Interviewer: The surface in question is a stretch of helix and a neighbouring strand on the antibiotic biosynthesis monooxygenase of Pseudomonas gingeri. The binder is a nanobody, numbered sequentially along its chain.

Target: MFVTAISVVEVLTLPGHSEEVASNLSRLAHHSRTISGCLDAAVICSFANPLLWILSIFWECETAMQSYFLSAPEEPIADLLTKRLIKSITFKSFIDSLNRPSFCRHSMSAIG

Starting binder: EVQLVESGGGLVQAGGSLRLSCVASGIVSELNNIAWYRQPPGNERDWVATILQGLKLYADSVKGRFTVSRDNAKNTLYLQMNSLEPEDTATYYCWDWDNEIWGQGTLVTVSS

A model of the two together, with the target as the first chain:
């Protein structure tokens, strides 16, 4: 299985709030692993900056990434955005522009 | 170069409605990860609403009253604001997470 899409949530936390931020990102990671086409998810802290946290979700196909966002639990995202826990947050989506399957191989195999 | 231009702000009586627009120009990019923020007078910028690849989220203070939508043909994000309250008075900004760019803002004033 190959990674063809990546969802990235980058959070710069306010001091004293890393545990709650990490908890929210872990809930998003846990949910993503239930989505067919999720290859892995990781919640990691920057080596150089203990206030900088990253959630990375690795997808087999673009459709799986879109399914995550359509079904993602709202509360962890809204908590990060509305609570005064963070200095900044970014949401980015990346694709393999050269090899870009719209559908995961598992879905196509189930049809055949 | 991506530019975001907000419009549609103005003076409105409490209970009234406004529709804000955010037009993206410069790059034919999808408005996949984009948000509305607002800055009340003398206060910090607060998150209002976001679209993450189709997932629509709202701050608790605006849920049920505001609706975000997108017109891909016009490369435009909309914020429909109903049942406006004086507490909604703020400069409203469009933010694109992927390109990391703010619009210039549009002022909304809600009189009692």
């Amino acid at each position: 299985m190959f990674v063809t899409a990546i969802s990235v949530v980058e959070v710069l936390t306010l001091p004293g709030h890393s545990e709650e931020v990490a908890s929210n990102l872990s809930r998003l990671a846990h949910h993503s692993r239930t989505i067919s086409g999720c290859l892995d998810a990781a919640v990691i802290c920057s080596f150089a900056n203990p206030l900088l946290w990253i959630l990375s979700i690795f997808w087999e196909c673009e459709t799986a990434m879109q399914s995550y966002f359509l079904s993602a639990p709202e509360e962890p995202i809204a908590d990060l955005l509305t609570k005064r826990l963070i200095k900044s947050i970014t949401f980015k989506s990346f694709i393999d522009s050269l090899n870009r399957p719209s559908f995961c191989r598992h879905s196509m195999s189930a049809i055949g | 170069e991506v530019q975001l231009v907000e419009s549609g702000g103005g003076l409105v009586q409490a209970g009234g409605s406004l529709r804000l627009s955010c037009v993206a120009s410069g790059i034919v990019s999808e408005l996949n990860n984009i948000a509305w923020y607002r800055q009340p007078p003398g206060n910090e910028r607060d998150w209002v609403a976001t679209i993450l690849q189709g997932l629509k989220l709202y701050a608790d203070s605006v849920k049920g009253r505001f609706t975000v939508s997108r017109d891909n043909a016009k490369n435009t994000l909309y914020l429909q604001m109903n049942s406006l309250e004086p507490e909604d008075t703020a400069t409203y900004y469009c933010w694109d997470w992927d390109n990391e760019i703010w619009g210039q803002g549009t002022l909304v004033t809600v009189s009692s």

Designer: All structures and binding outcomes here are computed, not measured. Each variant is compared with the parent sequence, the best design up to that point.

Interviewer: Is binding preserved with p.Leu52Ile in CDR2?

Designer: No, predicted binding is reduced. Leucine rests against the target's Phe69, Ile77 and Phe91. Isoleucine, branching nearer the backbone, keeps the aromatic partners but loses Ile77, and CDR3 sheds some packing too.

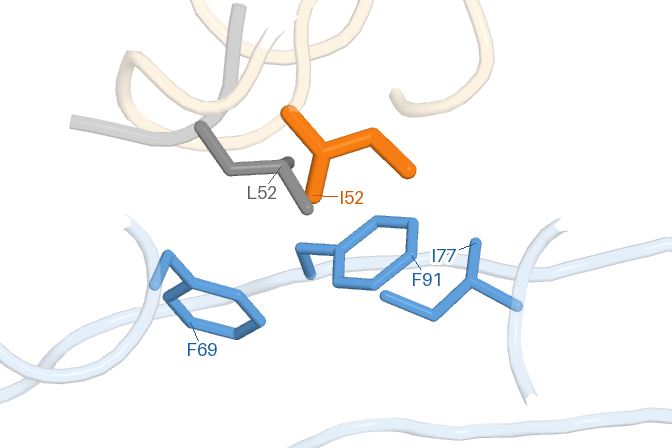
Binder edit p.Leu52Ile (old side chain gray, new orange) beside target Phe69, Ile77 and Phe91 (blue). These views use one predicted model apiece and draw its polar contacts as dashes; a bond that most other predictions lack is treated as absent in the text.

Interviewer: Does p.Trp97Asn in CDR3 give the target a stronger partner?

Designer: Yes, a far stronger one in the prediction. Tryptophan lies across target Leu81 and Ile89 to Phe91. Asparagine sits against Ser88 and Ile89 and hydrogen-bonds to the Ile89 backbone, suggesting that this strand suits a small polar partner. The binder also shifts: its Asn33 meets target Thr90, its Arg45 backbone bonds to target Arg84, and its Leu52 trades the phenylalanines for target Ile89. This becomes the parent sequence.

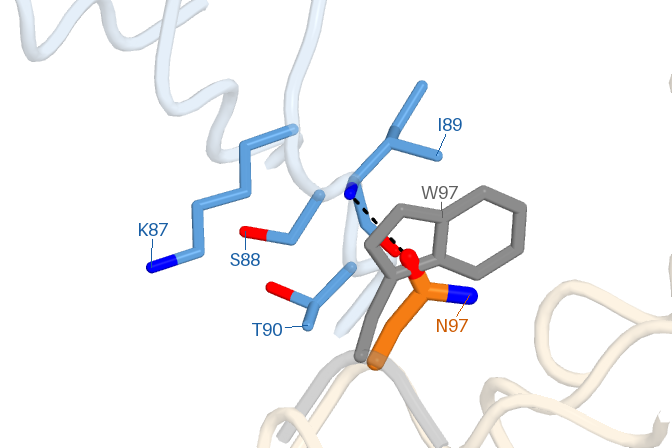
p.Trp97Asn with target Lys87 to Thr90, the two binders superposed.

Interviewer: Does binding rise after p.Leu57Phe in CDR2?

Designer: No, predicted binding falls steeply. Leucine nestles against Glu74 and Ile77 on the target helix. With phenylalanine no reliable complex emerges, perhaps because the ring fits poorly there.

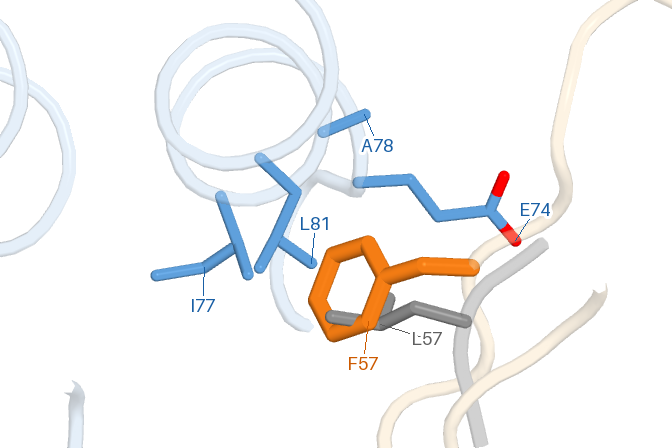
p.Leu57Phe with target Glu74, Ile77, Ala78 and Leu81.

Interviewer: Would p.Leu52Ile strengthen the grip of this parent sequence?

Designer: No, the modelled grip weakens greatly. Leucine now bridges target Ile77 and Ile89, whereas isoleucine touches Phe69 and Phe91 instead. Equal greasiness apparently cannot make up for a different shape.

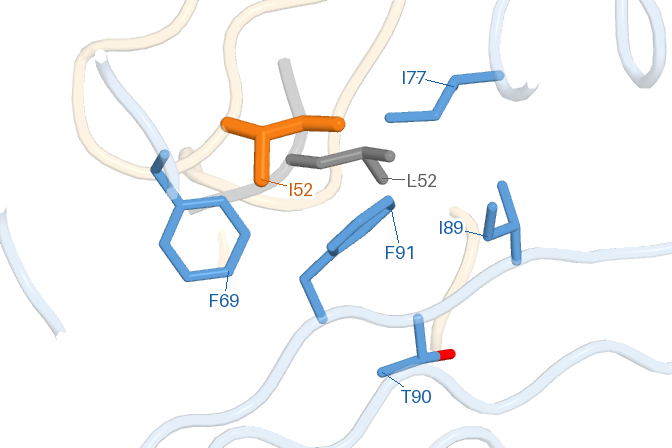
p.Leu52Ile with target Phe69, Ile77 and Ile89 to Phe91.

Interviewer: Would p.Asn33Gly in CDR1 be preferred for engaging the target?

Designer: No, the parent sequence is predicted to bind far better. Asparagine leans on target Thr90 and hydrogen-bonds to the Phe91 backbone. Glycine, lacking a side chain, makes no lasting contact.

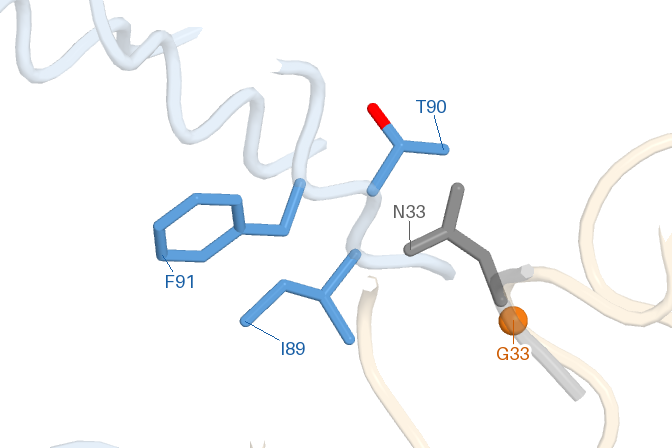
p.Asn33Gly with target Ile89, Thr90 and Phe91.

Interviewer: Does p.Leu57Tyr enhance binding?

Designer: No, it sharply reduces computed binding. Leucine's fit against target Glu74 and Ile77 gives way to an uncertain placement of the binder, as with the other aromatic ring.

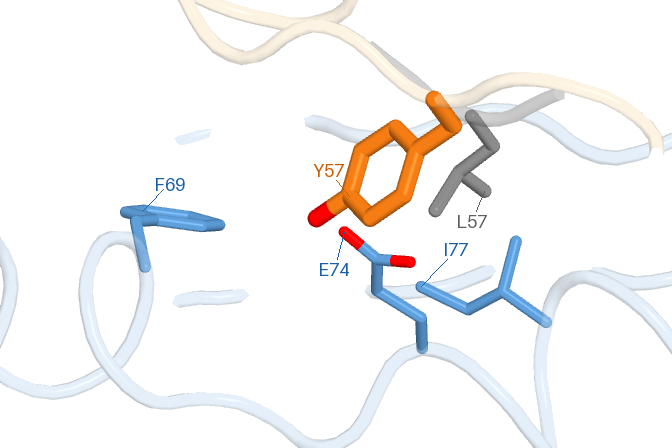
p.Leu57Tyr with target Phe69, Glu74 and Ile77.

Interviewer: Is binding preserved with p.Leu52Val?

Designer: No, predicted binding is much reduced, with no dependable binding position. Valine may be too short to span target Ile77 and Ile89 as leucine does.

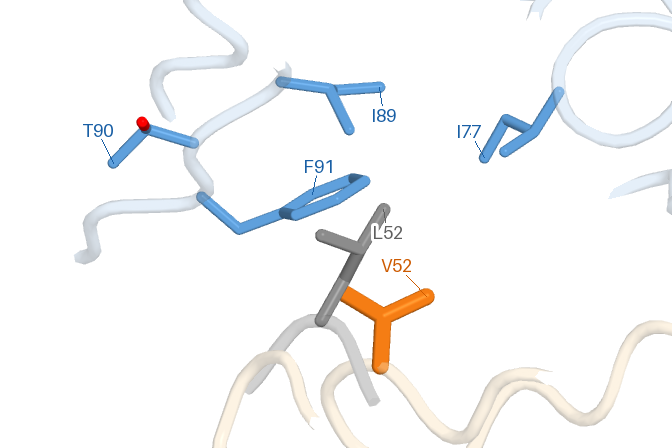
p.Leu52Val with target Ile77 and Ile89 to Phe91.

Interviewer: Could p.Glu100Asp in CDR3 make a stronger partner?

Designer: No, a far weaker one is expected. Glutamate forms a salt bridge with target Lys87 and a hydrogen bond with Ser88. Aspartate keeps the charge but holds neither, probably because it is one carbon shorter.

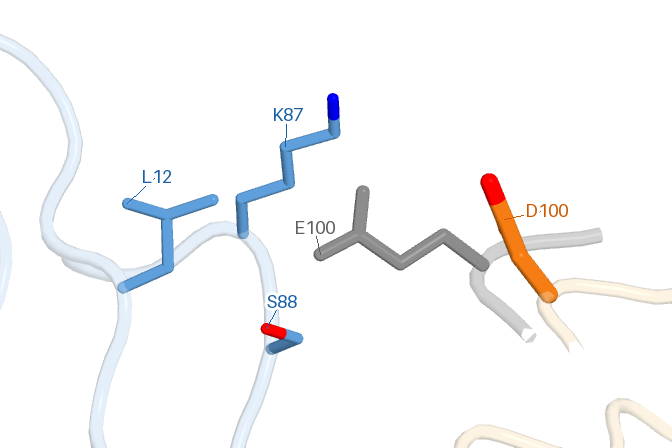
p.Glu100Asp with target Leu12, Lys87 and Ser88.

Interviewer: Does binding rise after p.Leu52Lys?

Designer: No, it drops heavily in the model, and the complex is poorly defined. A charge is probably unwelcome where leucine sits between the target's Ile77 and Ile89.

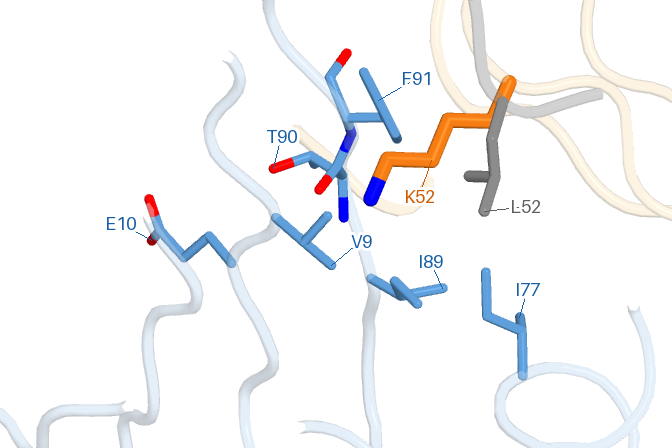
p.Leu52Lys superposed on the parent complex, with target Ile77, Ile89 and Phe91.

Interviewer: Would p.Trp95Asn in CDR3 strengthen the grip?

Designer: No, the predicted grip is far weaker. Tryptophan only grazes target Lys87 and Ser88, and asparagine has no steady partner. Yet binder Asn33 loses its hold on the strand, so the ring may support the binder's own shape.

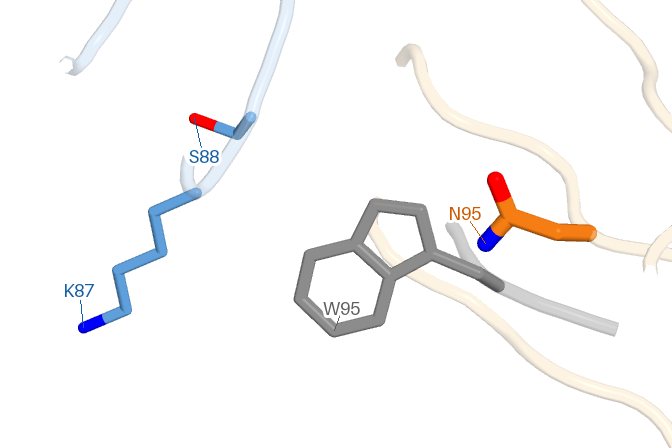
p.Trp95Asn with target Lys87 and Ser88.

Interviewer: Would p.Asn33Lys be preferred?

Designer: No, the prediction strongly favors the parent sequence, and the variant has no convincing placement. Like glycine, lysine presumably cannot reproduce asparagine's compact fit against target Thr90 and the Phe91 backbone.

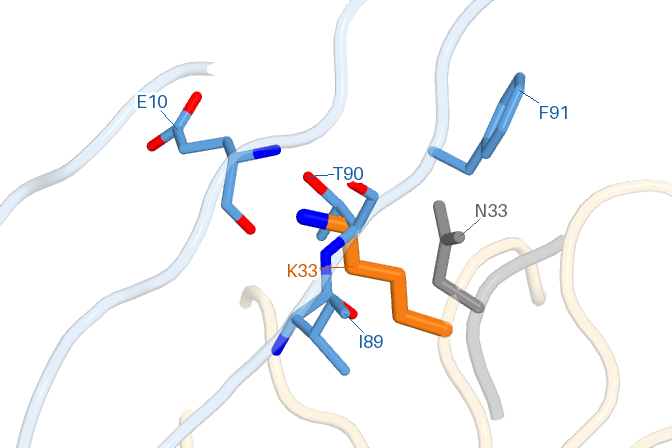
p.Asn33Lys superposed on the parent complex, with target Glu10 and Ile89 to Phe91.

Interviewer: Does p.Leu55Ser in CDR2 enhance binding?

Designer: No, modelled binding declines markedly. Leucine covers target Phe69 and Phe91. Serine hydrogen-bonds to the backbone of Phe69 and Leu70 instead, and the binder shifts, losing contacts with target Thr90, Arg84 and Ile77. The new bonds seem a poor trade for hydrophobic cover.

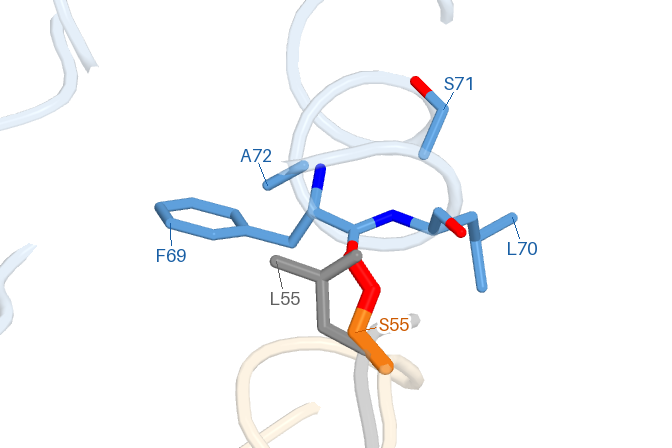
p.Leu55Ser with target Phe69 to Ala72, the two binders superposed.

Interviewer: Is binding preserved with p.Leu52Phe?

Designer: No, predicted binding is greatly reduced, and no clear arrangement emerges. The space by target Ile77 and Ile89 seems to suit leucine's outline better than a larger, flat ring.

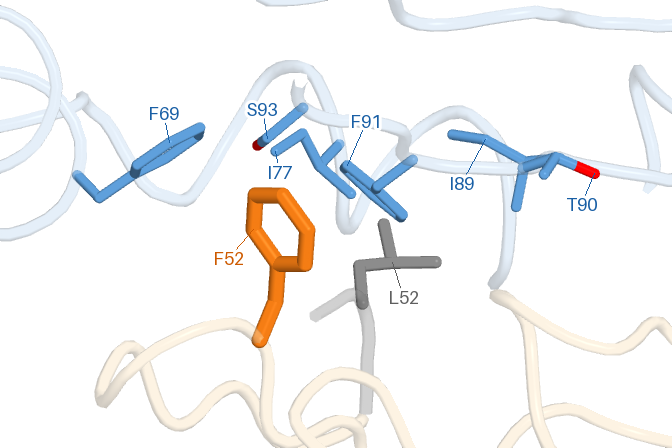
p.Leu52Phe with target Phe69, Ile77, Ile89 and Phe91.

Interviewer: Does p.Gln53Glu in CDR2 give the target a stronger partner?

Designer: Yes, a stronger one by prediction. Glutamine touches target Phe69 and Phe91 and hydrogen-bonds to Ser93. Glutamate keeps all that, adds a bond to the Ser93 backbone and lies against Lys92, whose positive charge plausibly welcomes it. Binder Asp98 also gains a salt bridge to Lys92, though binder Leu55 leaves Phe91. The parent sequence now carries p.Trp97Asn/p.Gln53Glu.

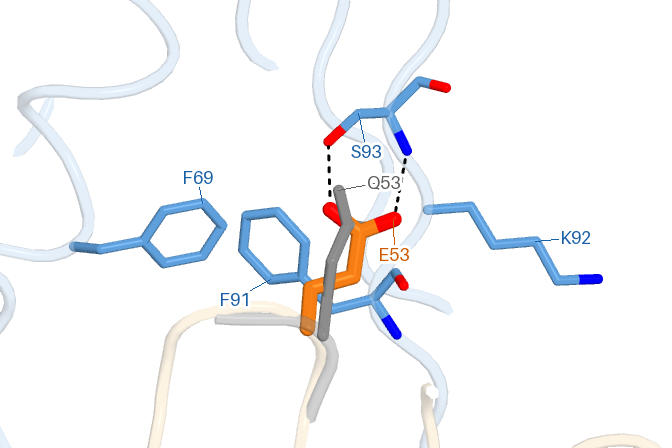
p.Gln53Glu with target Phe69, Phe91, Lys92 and Ser93.

Interviewer: Does binding rise after p.Asp98Gln in CDR3?

Designer: No, predicted binding stays flat. The salt bridge to target Lys92 goes, and glutamine merely brushes Thr90 and Lys92. That bridge appears dispensable, or is offset by small packing gains elsewhere.

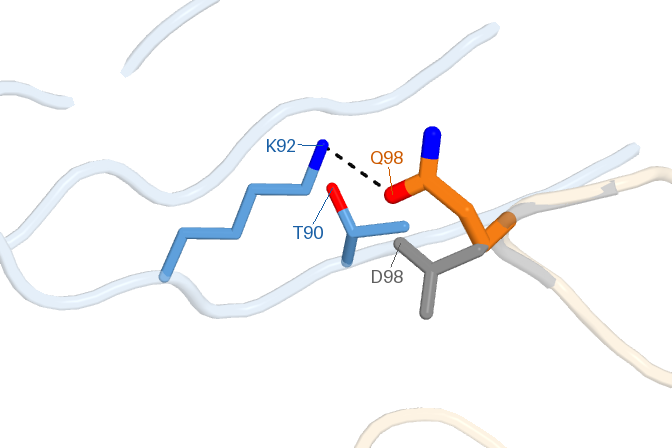
p.Asp98Gln with target Thr90 and Lys92.

Interviewer: Would p.Asp98Glu strengthen the grip?

Designer: No, computed binding stays roughly where it was. Glutamate rests against target Lys92 without aspartate's salt bridge, again suggesting a tolerant position. The parent sequence keeps aspartate.

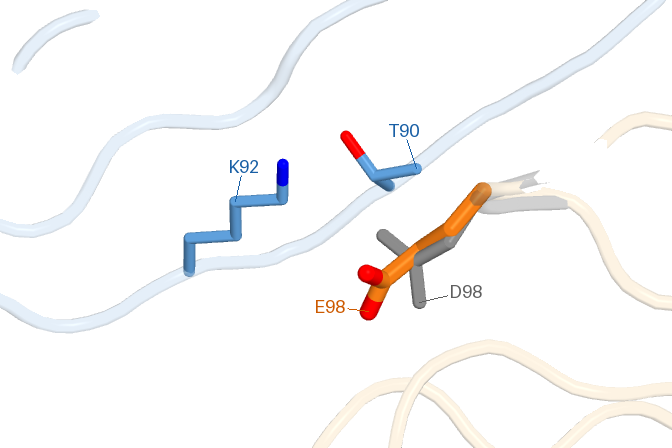
p.Asp98Glu with target Thr90 and Lys92.

Interviewer: Would p.Leu57Gln be preferred?

Designer: No, the parent sequence is expected to bind far better. Both side chains touch target Glu74 and Ile77, so the contacts don't explain it. Given the aromatic variants, I infer that this site wants both leucine's size and its nonpolar character.

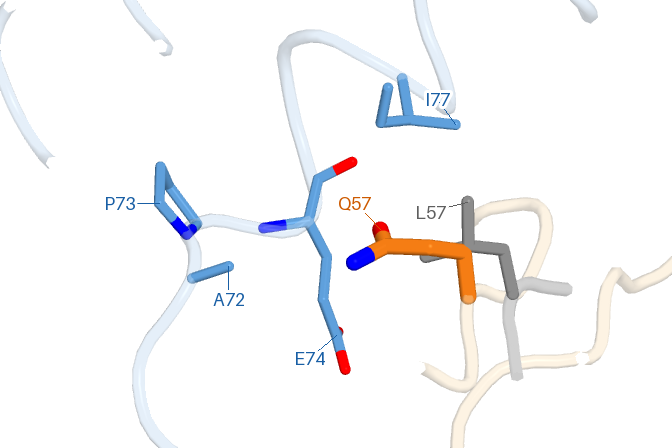
p.Leu57Gln with target Ala72, Pro73, Glu74 and Ile77.

Interviewer: Does p.Leu52Pro enhance binding?

Designer: No, it cuts predicted binding severely. Proline exchanges target Ile77 and Ile89 for Phe91, and neighbouring binder Glu53 loses its packing on Phe91 and Lys92 and its bond to the Ser93 backbone. The rigid ring may distort the loop.

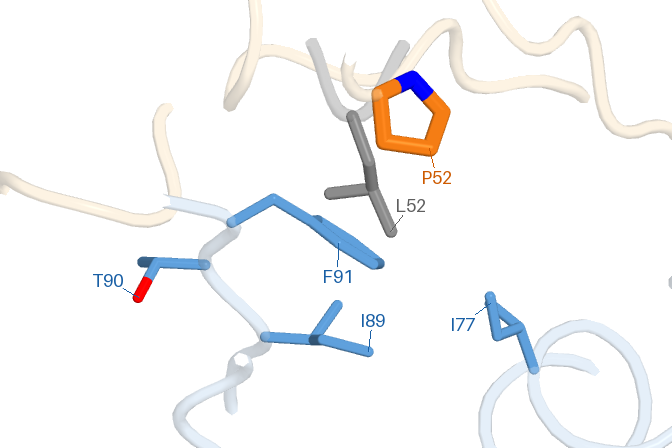
p.Leu52Pro with target Ile77 and Ile89 to Phe91.

Interviewer: Is binding preserved with p.Gly54Leu in CDR2?

Designer: Yes, essentially preserved in the model. Glycine hardly reaches target Phe69. Leucine settles against it, and binder Leu55 regains Phe91, but the extra contact brings no clear gain, so glycine stays.

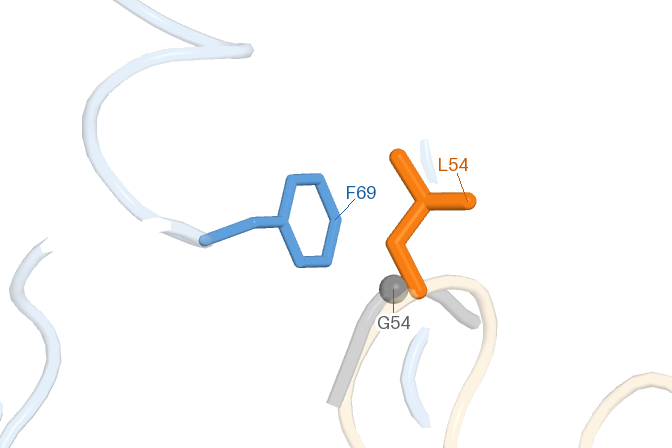
p.Gly54Leu with target Phe69.

Interviewer: Which design comes out best overall?

Designer: The one carrying p.Trp97Asn/p.Gln53Glu. It is predicted to bind far better than the starting binder, with a confidently modelled interface.

Final binder: EVQLVESGGGLVQAGGSLRLSCVASGIVSELNNIAWYRQPPGNERDWVATILEGLKLYADSVKGRFTVSRDNAKNTLYLQMNSLEPEDTATYYCWDNDNEIWGQGTLVTVSS

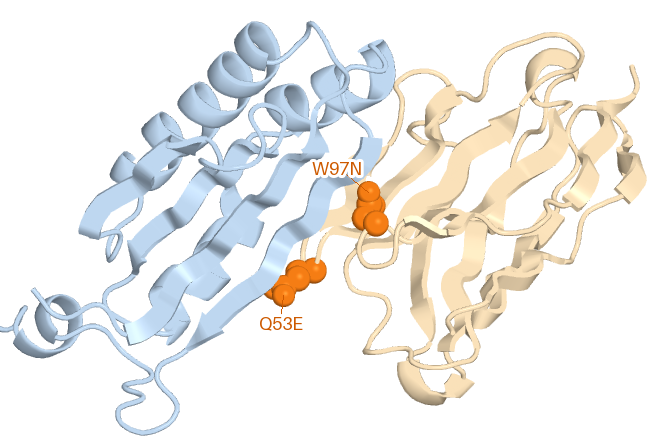
The whole final complex, target pale blue and binder pale orange, with the side chains that differ from the start as orange spheres.

Interviewer: What does this target want from a binder?

Designer: The predictions favor leucines at binder positions 52, 55 and 57, covering the hydrophobic patch around target Phe69, Ile77 and Ile89. Along the strand they favor polar groups with the right reach: binder Asn33 and Asn97 for the backbone, Glu53 for target Lys92 and Ser93, and Glu100 for target Lys87 and Ser88.

The binder's framework contributes too, though no variant probes it. Its Glu44 and Asp46 pair with target Arg84, its Lys63 with target Glu74, and its Trp47 lies against target Ala78 and Leu81.

Binder positions 54 and 98 tolerate the edits tried. The predictions argue against replacing those leucines, even conservatively, and against changing Asn33, shortening Glu100, restoring tryptophan at 97 or removing Trp95 just because it makes so little contact.